The target was a restriction endonuclease from Flavobacteriales, possibly a single domain of it.

Target sequence: MIQTIENPETVKELLESIVTHLENRGYENIKADHPDYETPTKFIQQNDESELIPDVTARRNGSKYYFEIAQKTDKKDELVSKWKLLATMAHIKNSQFKVFVPHGSMQFTRRILKQNNIDAGVVSI

Starting nanobody (VHH), numbered sequentially along the chain: EVQLVESGGGLVQPGGSLRLSCAASGRTFSGNVMGWYRQAPGKGRELVAGITESGRGFGYADSVKGRFTISRDNAKNTLYLQMNSLRPEDTAVYYCAFITFLFTEEHIYIDTYWGQGTLVTVSS

Backbone model:
């Protein structure tokens, strides 16, 4: 999702806002799929060796949380598969999957989550 | 190294019910997820329902909500799908899936095991 944002300076500002939001709420060990941050742990699908990297991960109270940044995309099937995986992993870890939604992406995000029954928190940014 | 055998498919009239079973054997994995997928002729394989090992995490495709119920019996390593109020569009080969996660120091590996499928036909 981060890689679908066209303006590099906008991506950096968005991540800084997200990191600040998380730090203010007690999250630690924040990682992001961006060169300025430590890379989150990758998921590797054995059947085709494809890699899935969460946009952001963080820890709070000993639990690992998964976060994604919502952006409109024509690759909806890939997005849905990734978000379902992260929501499932959050459930296994007794934590939450949350989606940060930039201006203009809320309707897209709500539609994806509802139509695919993805258990996710939504955070406007 | 995990074998999955589905059963319970068949021919049923619209409005009828079927109960699918999937017996898993081989290596036992904790922290797994099981699910039912289906593939109608000329279409891709789609998720129907999934359930975590604990049974507390579960979900359904919108097209089957309120009509289908997923459950599992971990003592028997068996996954179930109760299908009620069946419609012609439910006609498909139904596949059981067993999804494992291997946590290493560097990565999380995902492996998926599939059954051979069981045919469900909903027709007058």
């Amino acid at each position: 999702m981060i890689q679908t944002i066209e303006n590099p300076e906008t991506v950096k500002e968005l991540l800084e806002s997200i990191v600040t939001h998380l730090e203010n709420r007690g999250y630690e060990n924040i990682k992001a799929d961006h060169p300025d941050y430590e890379t989150p742990t990758k998921f590797i699908q054995q059947n085709d060796e494809s890699e899935l990297i969460p946009d952001v991960t963080a820890r709070r109270n000993g639990s690992k949380y998964y976060f994604e940044i919502a952006q409109k995309t024509d690759k909806k099937d890939e997005l849905v598969s990734k978000w379902k995986l992260l929501a499932t992993m959050a459930h296994i870890k007794n934590s939450q999957f949350k989606v940060f939604v930039p201006h203009g992406s809320m309707q897209f995000t709500r539609r994806i989550l509802k139509q695919n029954n993805i258990d996710a928190g939504v955070v406007s940014i | 190294e995990v074998q999955l055998v589905e059963s319970g498919g068949g021919l049923v009239q619209p409005g009828g019910s079927l109960r699918l079973s999937c017996a898993a054997s081989g290596r036992t994995f904790s922290g797994n997820v099981m699910g039912w997928y289906r593939q109608a002729p000329g279409k891709g394989r789609e998720l129907v329902a999934g359930i975590t090992e604990s049974g507390r995490g579960f979900g359904y495709a919108d097209s089957v909500k309120g009509r289908f119920t997923i459950s599992r019996d971990n003592a028997k390593n068996t996954l179930y799908l109760q299908m009620n109020s069946l419609r012609p569009e439910d006609t498909a080969v139904y596949y059981c899936a067993f999804i494992t996660f291997l946590f290493t120091e560097e990565h999380i590996y995902i492996d998926t095991y599939w059954g051979q499928g069981t045919l469900v036909t909903v027709s007058s």

All structures and binding outcomes described here were computed predictions, not measurements.

Trial 1 made the replacement I108D in the binder's CDR3. Ile108 had rested against target Thr41 and Phe43, with its backbone hydrogen-bonded to that of target Lys42 and Ile44. The variant was predicted to bind far more loosely than the starting design, which remained the baseline. No reliable bound arrangement emerged. A charged aspartate was probably a poor neighbour for the target's phenylalanine ring.

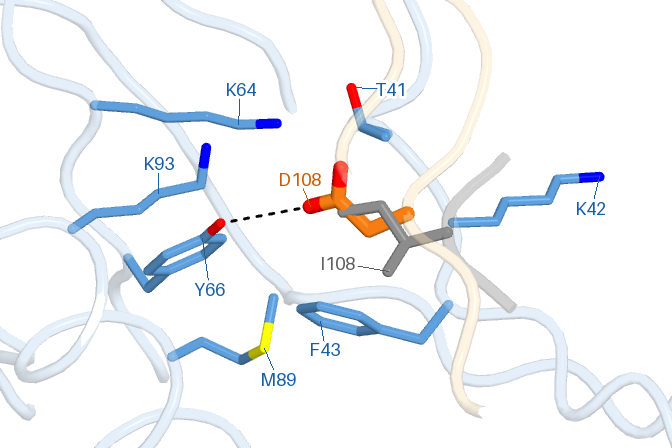
I108D, with the old side chain in gray, the new one in orange and target residues, including Thr41, Lys42 and Phe43, in blue. Here and below, any dashes link polar atoms that lie close in one sampled model; the description keeps to bonds found in a majority of the models.

Trial 2 tested T52S in CDR2, where Thr52 had lain against target His91. With this replacement, the binder was expected to bind about equally well, and the baseline kept threonine. Ser52 formed a hydrogen bond to the same histidine, which may have offset the packing it gave up.

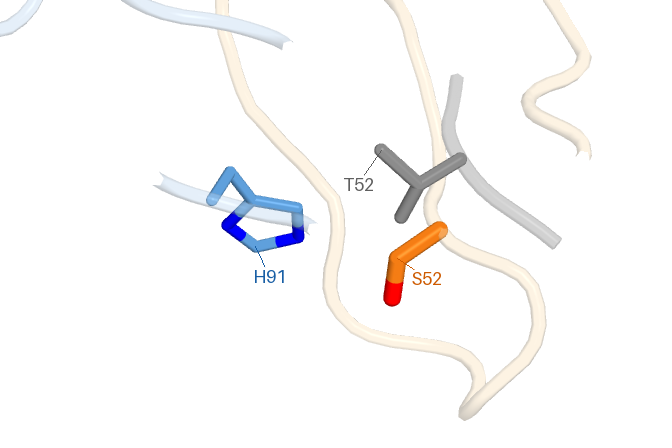
T52S beside target His91.

Trial 3 introduced F101L in CDR3. Phe101 had sat on a hydrophobic patch of a target helix, made of Leu85, Met89 and Ile92. The replacement impaired predicted binding and was dropped. The complex could not be modelled with confidence, but the smaller, nonaromatic leucine may have covered the patch less well.

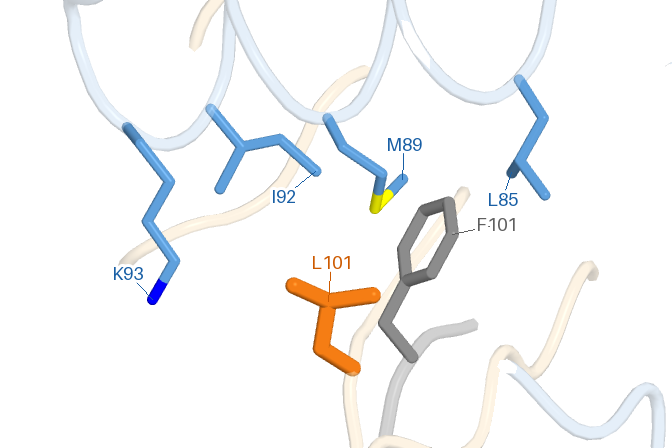
F101L with target Leu85, Met89, Ile92 and Lys93.

Trial 4 tried I108V, again replacing the isoleucine that touched target Thr41 and Phe43. Relative to the baseline, it raised predicted affinity and was carried forward. Val108 kept the backbone pairing with target Lys42 and Ile44 and the contact with Phe43, but no longer leaned on Thr41. Unlike aspartate, valine is hydrophobic and branched at the beta carbon, which suits strand pairing, and its smaller size perhaps fitted more easily than isoleucine.

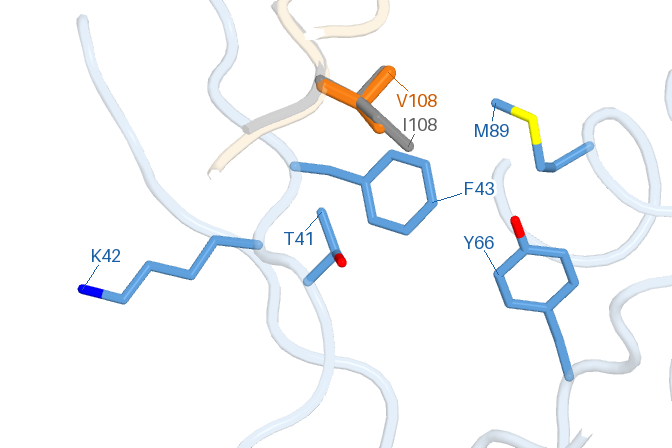
I108V near target Thr41, Lys42 and Phe43.

Trial 5 combined F101G/F103L/Y109D in CDR3. Phe101 had covered target Leu85, Met89 and Ile92, Phe103 had met target Met89 and Lys93, and Tyr109 had lain along target Ile44 and Gln46. Modelled binding was far looser, and the set was discarded. The variant had no dependable placement on the target. Removing so much aromatic surface was the likely cause, though no single replacement could be blamed.

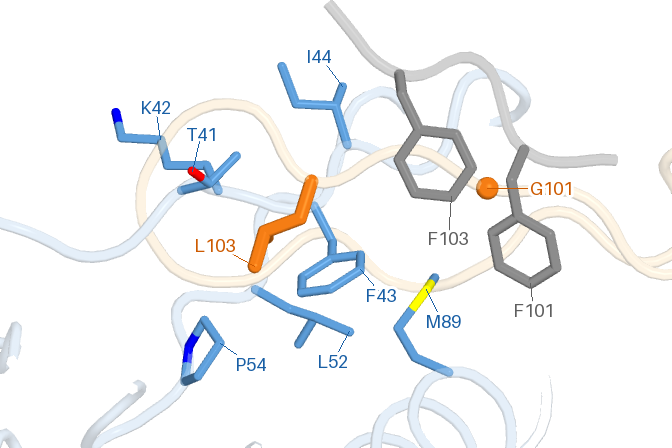
F101G and F103L, with the variant laid onto the earlier design's pose and target residues including Phe43, Ile44 and Met89.

Trial 6 combined T52V/F58W/F101Y. In the baseline, Thr52 had only grazed target His91, Phe58 of CDR2 had pressed against that histidine, and Phe101 had covered target Leu85, Met89 and Ile92. With these replacements, the binder was predicted to bind far better, and the variant became the baseline. Val52 brushed target His91 and Ile92, Trp58 spanned target Thr88 and His91, and Tyr101 rested on target Ile92 alone.

Elsewhere, binder Phe103 reached target Ile92, and backbone hydrogen bonds appeared from framework Arg45 to target Lys84 and from framework Leu47 to target Asn117. The broader tryptophan ring may have helped seat the binder so that its framework could engage, although this trial did not separate the three replacements.

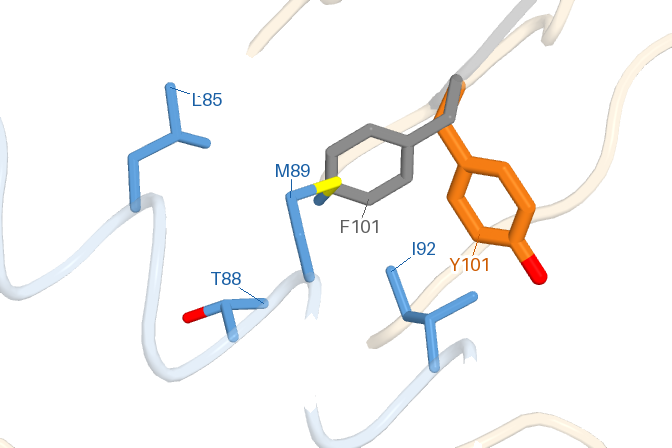
F101Y with target Leu85, Thr88, Met89 and Ile92.

Trial 7 made W58M, replacing the ring that spanned target Thr88 and His91. This greatly impaired computed binding, so tryptophan stayed. Met58 touched the same residues and added a backbone hydrogen bond to His91, while binder Asp62 reached target Asn117 and binder Tyr101 reached target Met89. However, binder Val33 left target Thr88, and the framework bonds from Arg45 and Leu47 disappeared. A flexible methionine apparently could not hold the orientation that the rigid ring supported.

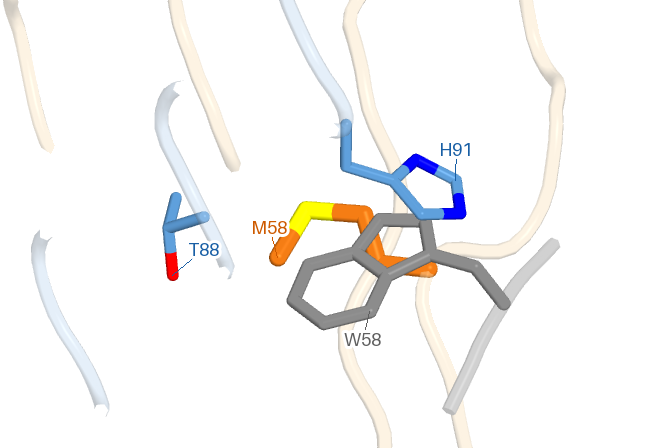
W58M with target Thr88 and His91.

Trial 8 tested Y101W, where the tyrosine had rested on target Ile92. Against the baseline, predicted affinity fell sharply, and the replacement was rejected. Trp101 still touched Ile92, but binder Val33 lost target Thr88 and Ile92, and binder Phe103 also lost Ile92. The larger ring probably kept its neighbours off the helix.

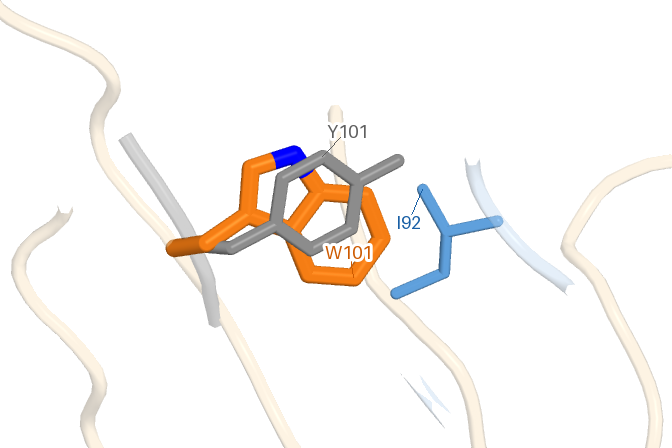
Y101W beside target Ile92.

Trial 9 introduced G59F in CDR2, where Gly59 had made a backbone hydrogen bond to target Asn117. The variant was modelled as binding much more loosely and was set aside. Phe59 lay against Asn117 without that bond. Binder Tyr101 gained target Met89, but binder Val33 left target Thr88, and the framework bonds from Arg45 and Leu47 were lost. There seemed to be too little room here for a bulky side chain.

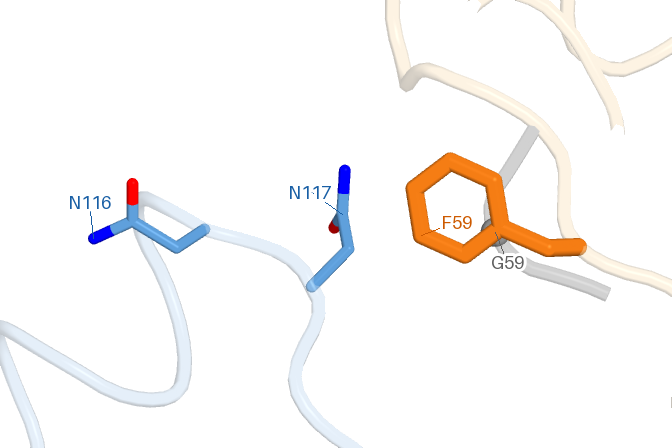
G59F with target Asn116 and Asn117, the old binder laid onto the new pose.

Trial 10 made Y109T, replacing the ring that lay along target Ile44 and Gln46. With threonine there, the binder was expected to bind far worse, and the baseline stood. Thr109 retained only Gln46. Binder Asp62 gained a salt bridge to target Lys114 and binder Tyr101 met target Met89, but the framework bonds from Arg45 and Leu47 went, as did the contact of binder Phe103 with target Ile92. Although threonine suits strands, it was probably too short to cover the target's Ile44.

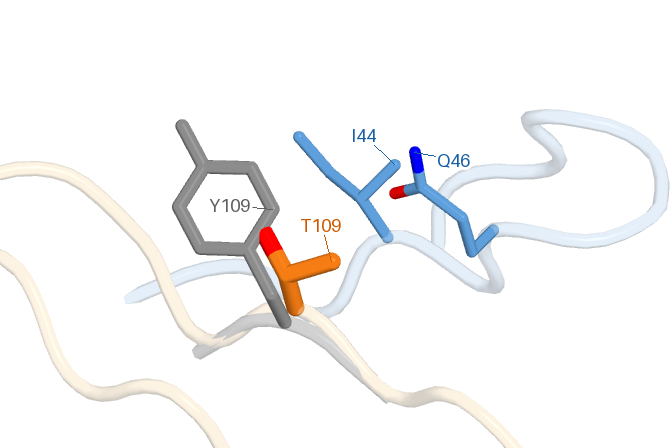
Y109T with target Ile44 and Gln46.

Trial 11 tried I99V in CDR3, where Ile99 had only skimmed target Thr88. The replacement severely impaired predicted binding and was not kept. Val99 had no consistent contact with the target. Binder Arg56, Tyr60 and Asp62 gained polar contacts with target Asn94, Asn117 and Lys114, respectively, while the framework bonds from Arg45 and Leu47 vanished and binder Phe103 left target Ile92. Isoleucine's own light contact hardly explained so large an effect, so it may have supported the loop's shape.

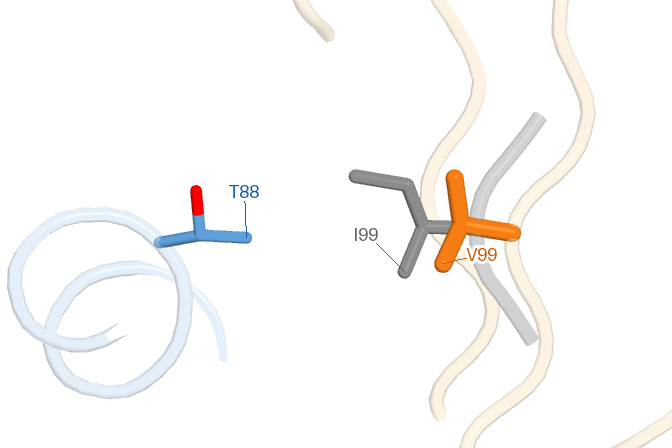
I99V near target Thr88.

Trial 12 combined V52I/Y101H/E106K. Val52 had brushed target His91 and Ile92, Tyr101 had rested on target Ile92, and Glu106 had lightly touched target Thr41 and Lys42. Computed affinity dropped far below the baseline, and none of the replacements was retained. Ile52 made no lasting contact, while His101 and Lys106 kept their predecessors' partners. These small differences did not explain the loss, though the more polar ring or the charge reversal could have contributed.

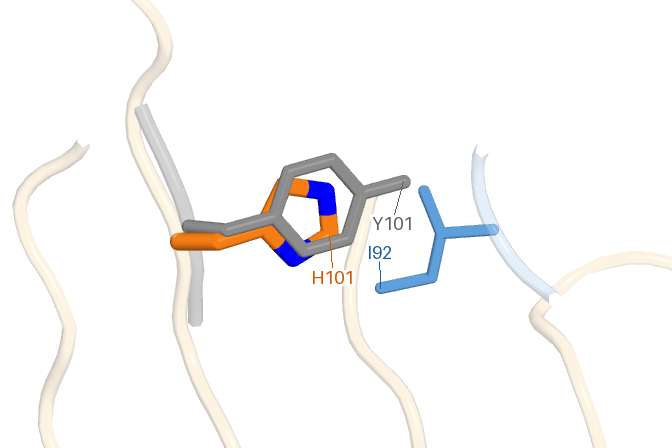
Y101H beside target Ile92.

Trial 13 combined W58S/F103L/D111N. Trp58 had spanned target Thr88 and His91, Phe103 had lain on target Ile92 and Lys93, and Asp111 had touched and hydrogen-bonded to target Gln46. The variant was predicted to bind far more loosely, leaving the baseline unchanged. No trustworthy complex was obtained. Losing aromatic cover on the helix was a plausible cause, but the individual effects remained unknown.

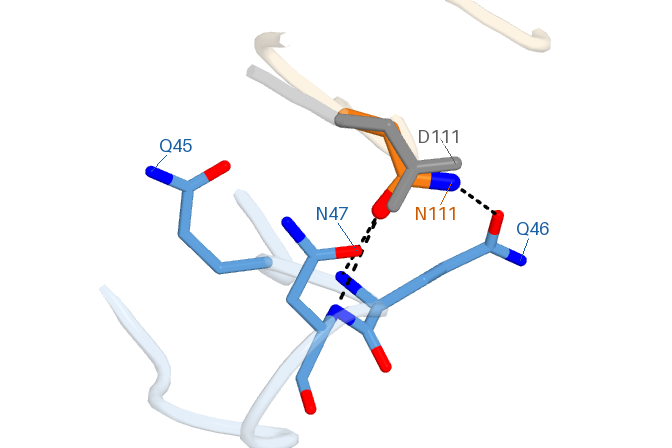
D111N with target Gln45, Gln46 and Asn47.

Trial 14 tested R56Y in CDR2, where Arg56 had hydrogen-bonded to the backbone of target His91. Once tyrosine was introduced, modelled binding was far worse, so arginine stayed. Tyr56 leaned on His91 without the bond. Binder Tyr101 gained target Met89, but binder Val33 left target Thr88, and the framework bonds from Arg45 and Leu47 were lost again. Arginine's long, flexible hydrogen-bond donor probably provided an anchor that ring packing could not replace.

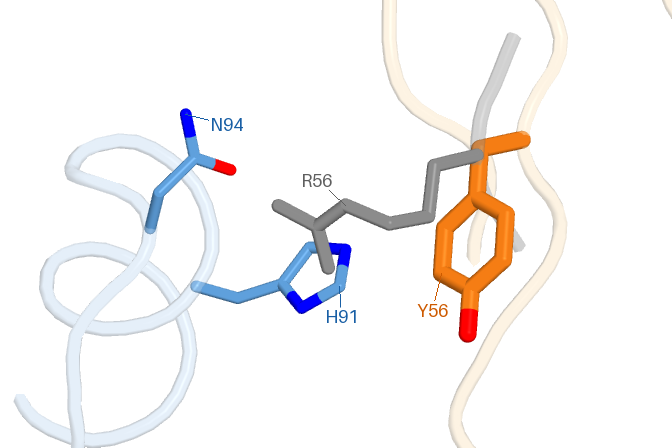
R56Y with target His91 and Asn94.

Trial 15 made I110V in CDR3. Ile110 had touched target Phe43, Leu85 and Met89 and paired with the backbone of target Ile44 and Gln46. The replacement improved predicted binding and joined the baseline. Val110 kept Phe43, Leu85 and the bond to Ile44, giving up Met89 and the bond to Gln46. Binder Asp111 now bonded to the backbone of target Gln46, and framework Tyr37 and Glu46 met target Lys84 and Asn116, respectively. The shorter side chain may have let the surrounding binder surface settle closer.

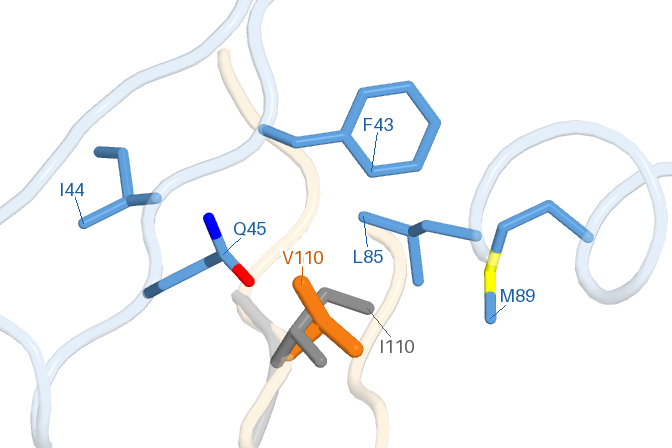
I110V among target Phe43, Ile44, Gln45, Leu85 and Met89.

Trial 16 repeated W58M on the new baseline, where Trp58 still spanned target Thr88 and His91. It lowered predicted affinity greatly and was rejected. Met58 only grazed His91, the framework contacts of Tyr37 and Glu46 disappeared, and binder Leu47 lost its bond to target Asn117. Similar losses in two backgrounds suggested that the tryptophan steadied contacts well beyond its own.

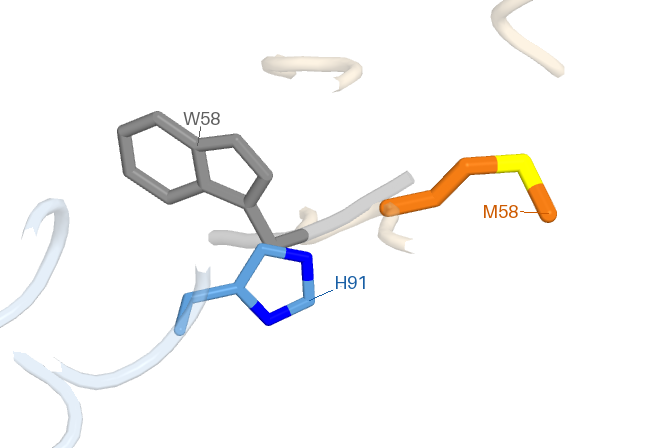
W58M near target His91, the old binder laid onto the new pose.

The best design overall came from trial 15 and carried T52V/F58W/F101Y/I108V/V110 in place of Ile110. It was predicted to bind far better than the starting nanobody, with a confidently modelled interface.

Final sequence: EVQLVESGGGLVQPGGSLRLSCAASGRTFSGNVMGWYRQAPGKGRELVAGIVESGRGWGYADSVKGRFTISRDNAKNTLYLQMNSLRPEDTAVYYCAFITYLFTEEHVYVDTYWGQGTLVTVSS

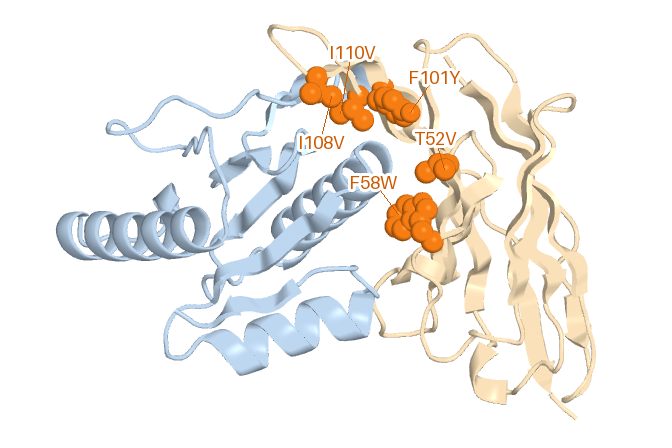
The whole final complex, with the target in pale blue, the binder in pale orange and side chains that differ from the start as orange spheres.

The predictions favored a binder that paired CDR3 with the target strand around Phe43 and Ile44 while covering the helix face at Thr88, Met89, His91 and Ile92. Along the strand, they preferred compact, hydrophobic valines at binder positions 108 and 110, with an aromatic Tyr109 between them. On the helix, they favored the binder's broad Trp58 ring and the hydrogen bond from Arg56. The best design also had Val52, Tyr101 and Phe103 there, although the separate contributions of Val52, Phe103 and the tyrosine's hydroxyl were not established. Keeping binder Gly59 and Ile99 went with framework contacts to target Lys84 and Asn117.

On the binder, the predictions disfavored aspartate at 108, methionine at 58, tyrosine at 56, bulk at 59, shorter side chains at 99 or 109, and either leucine or tryptophan at 101. New contacts elsewhere did not rescue predicted binding when the framework lost its hold.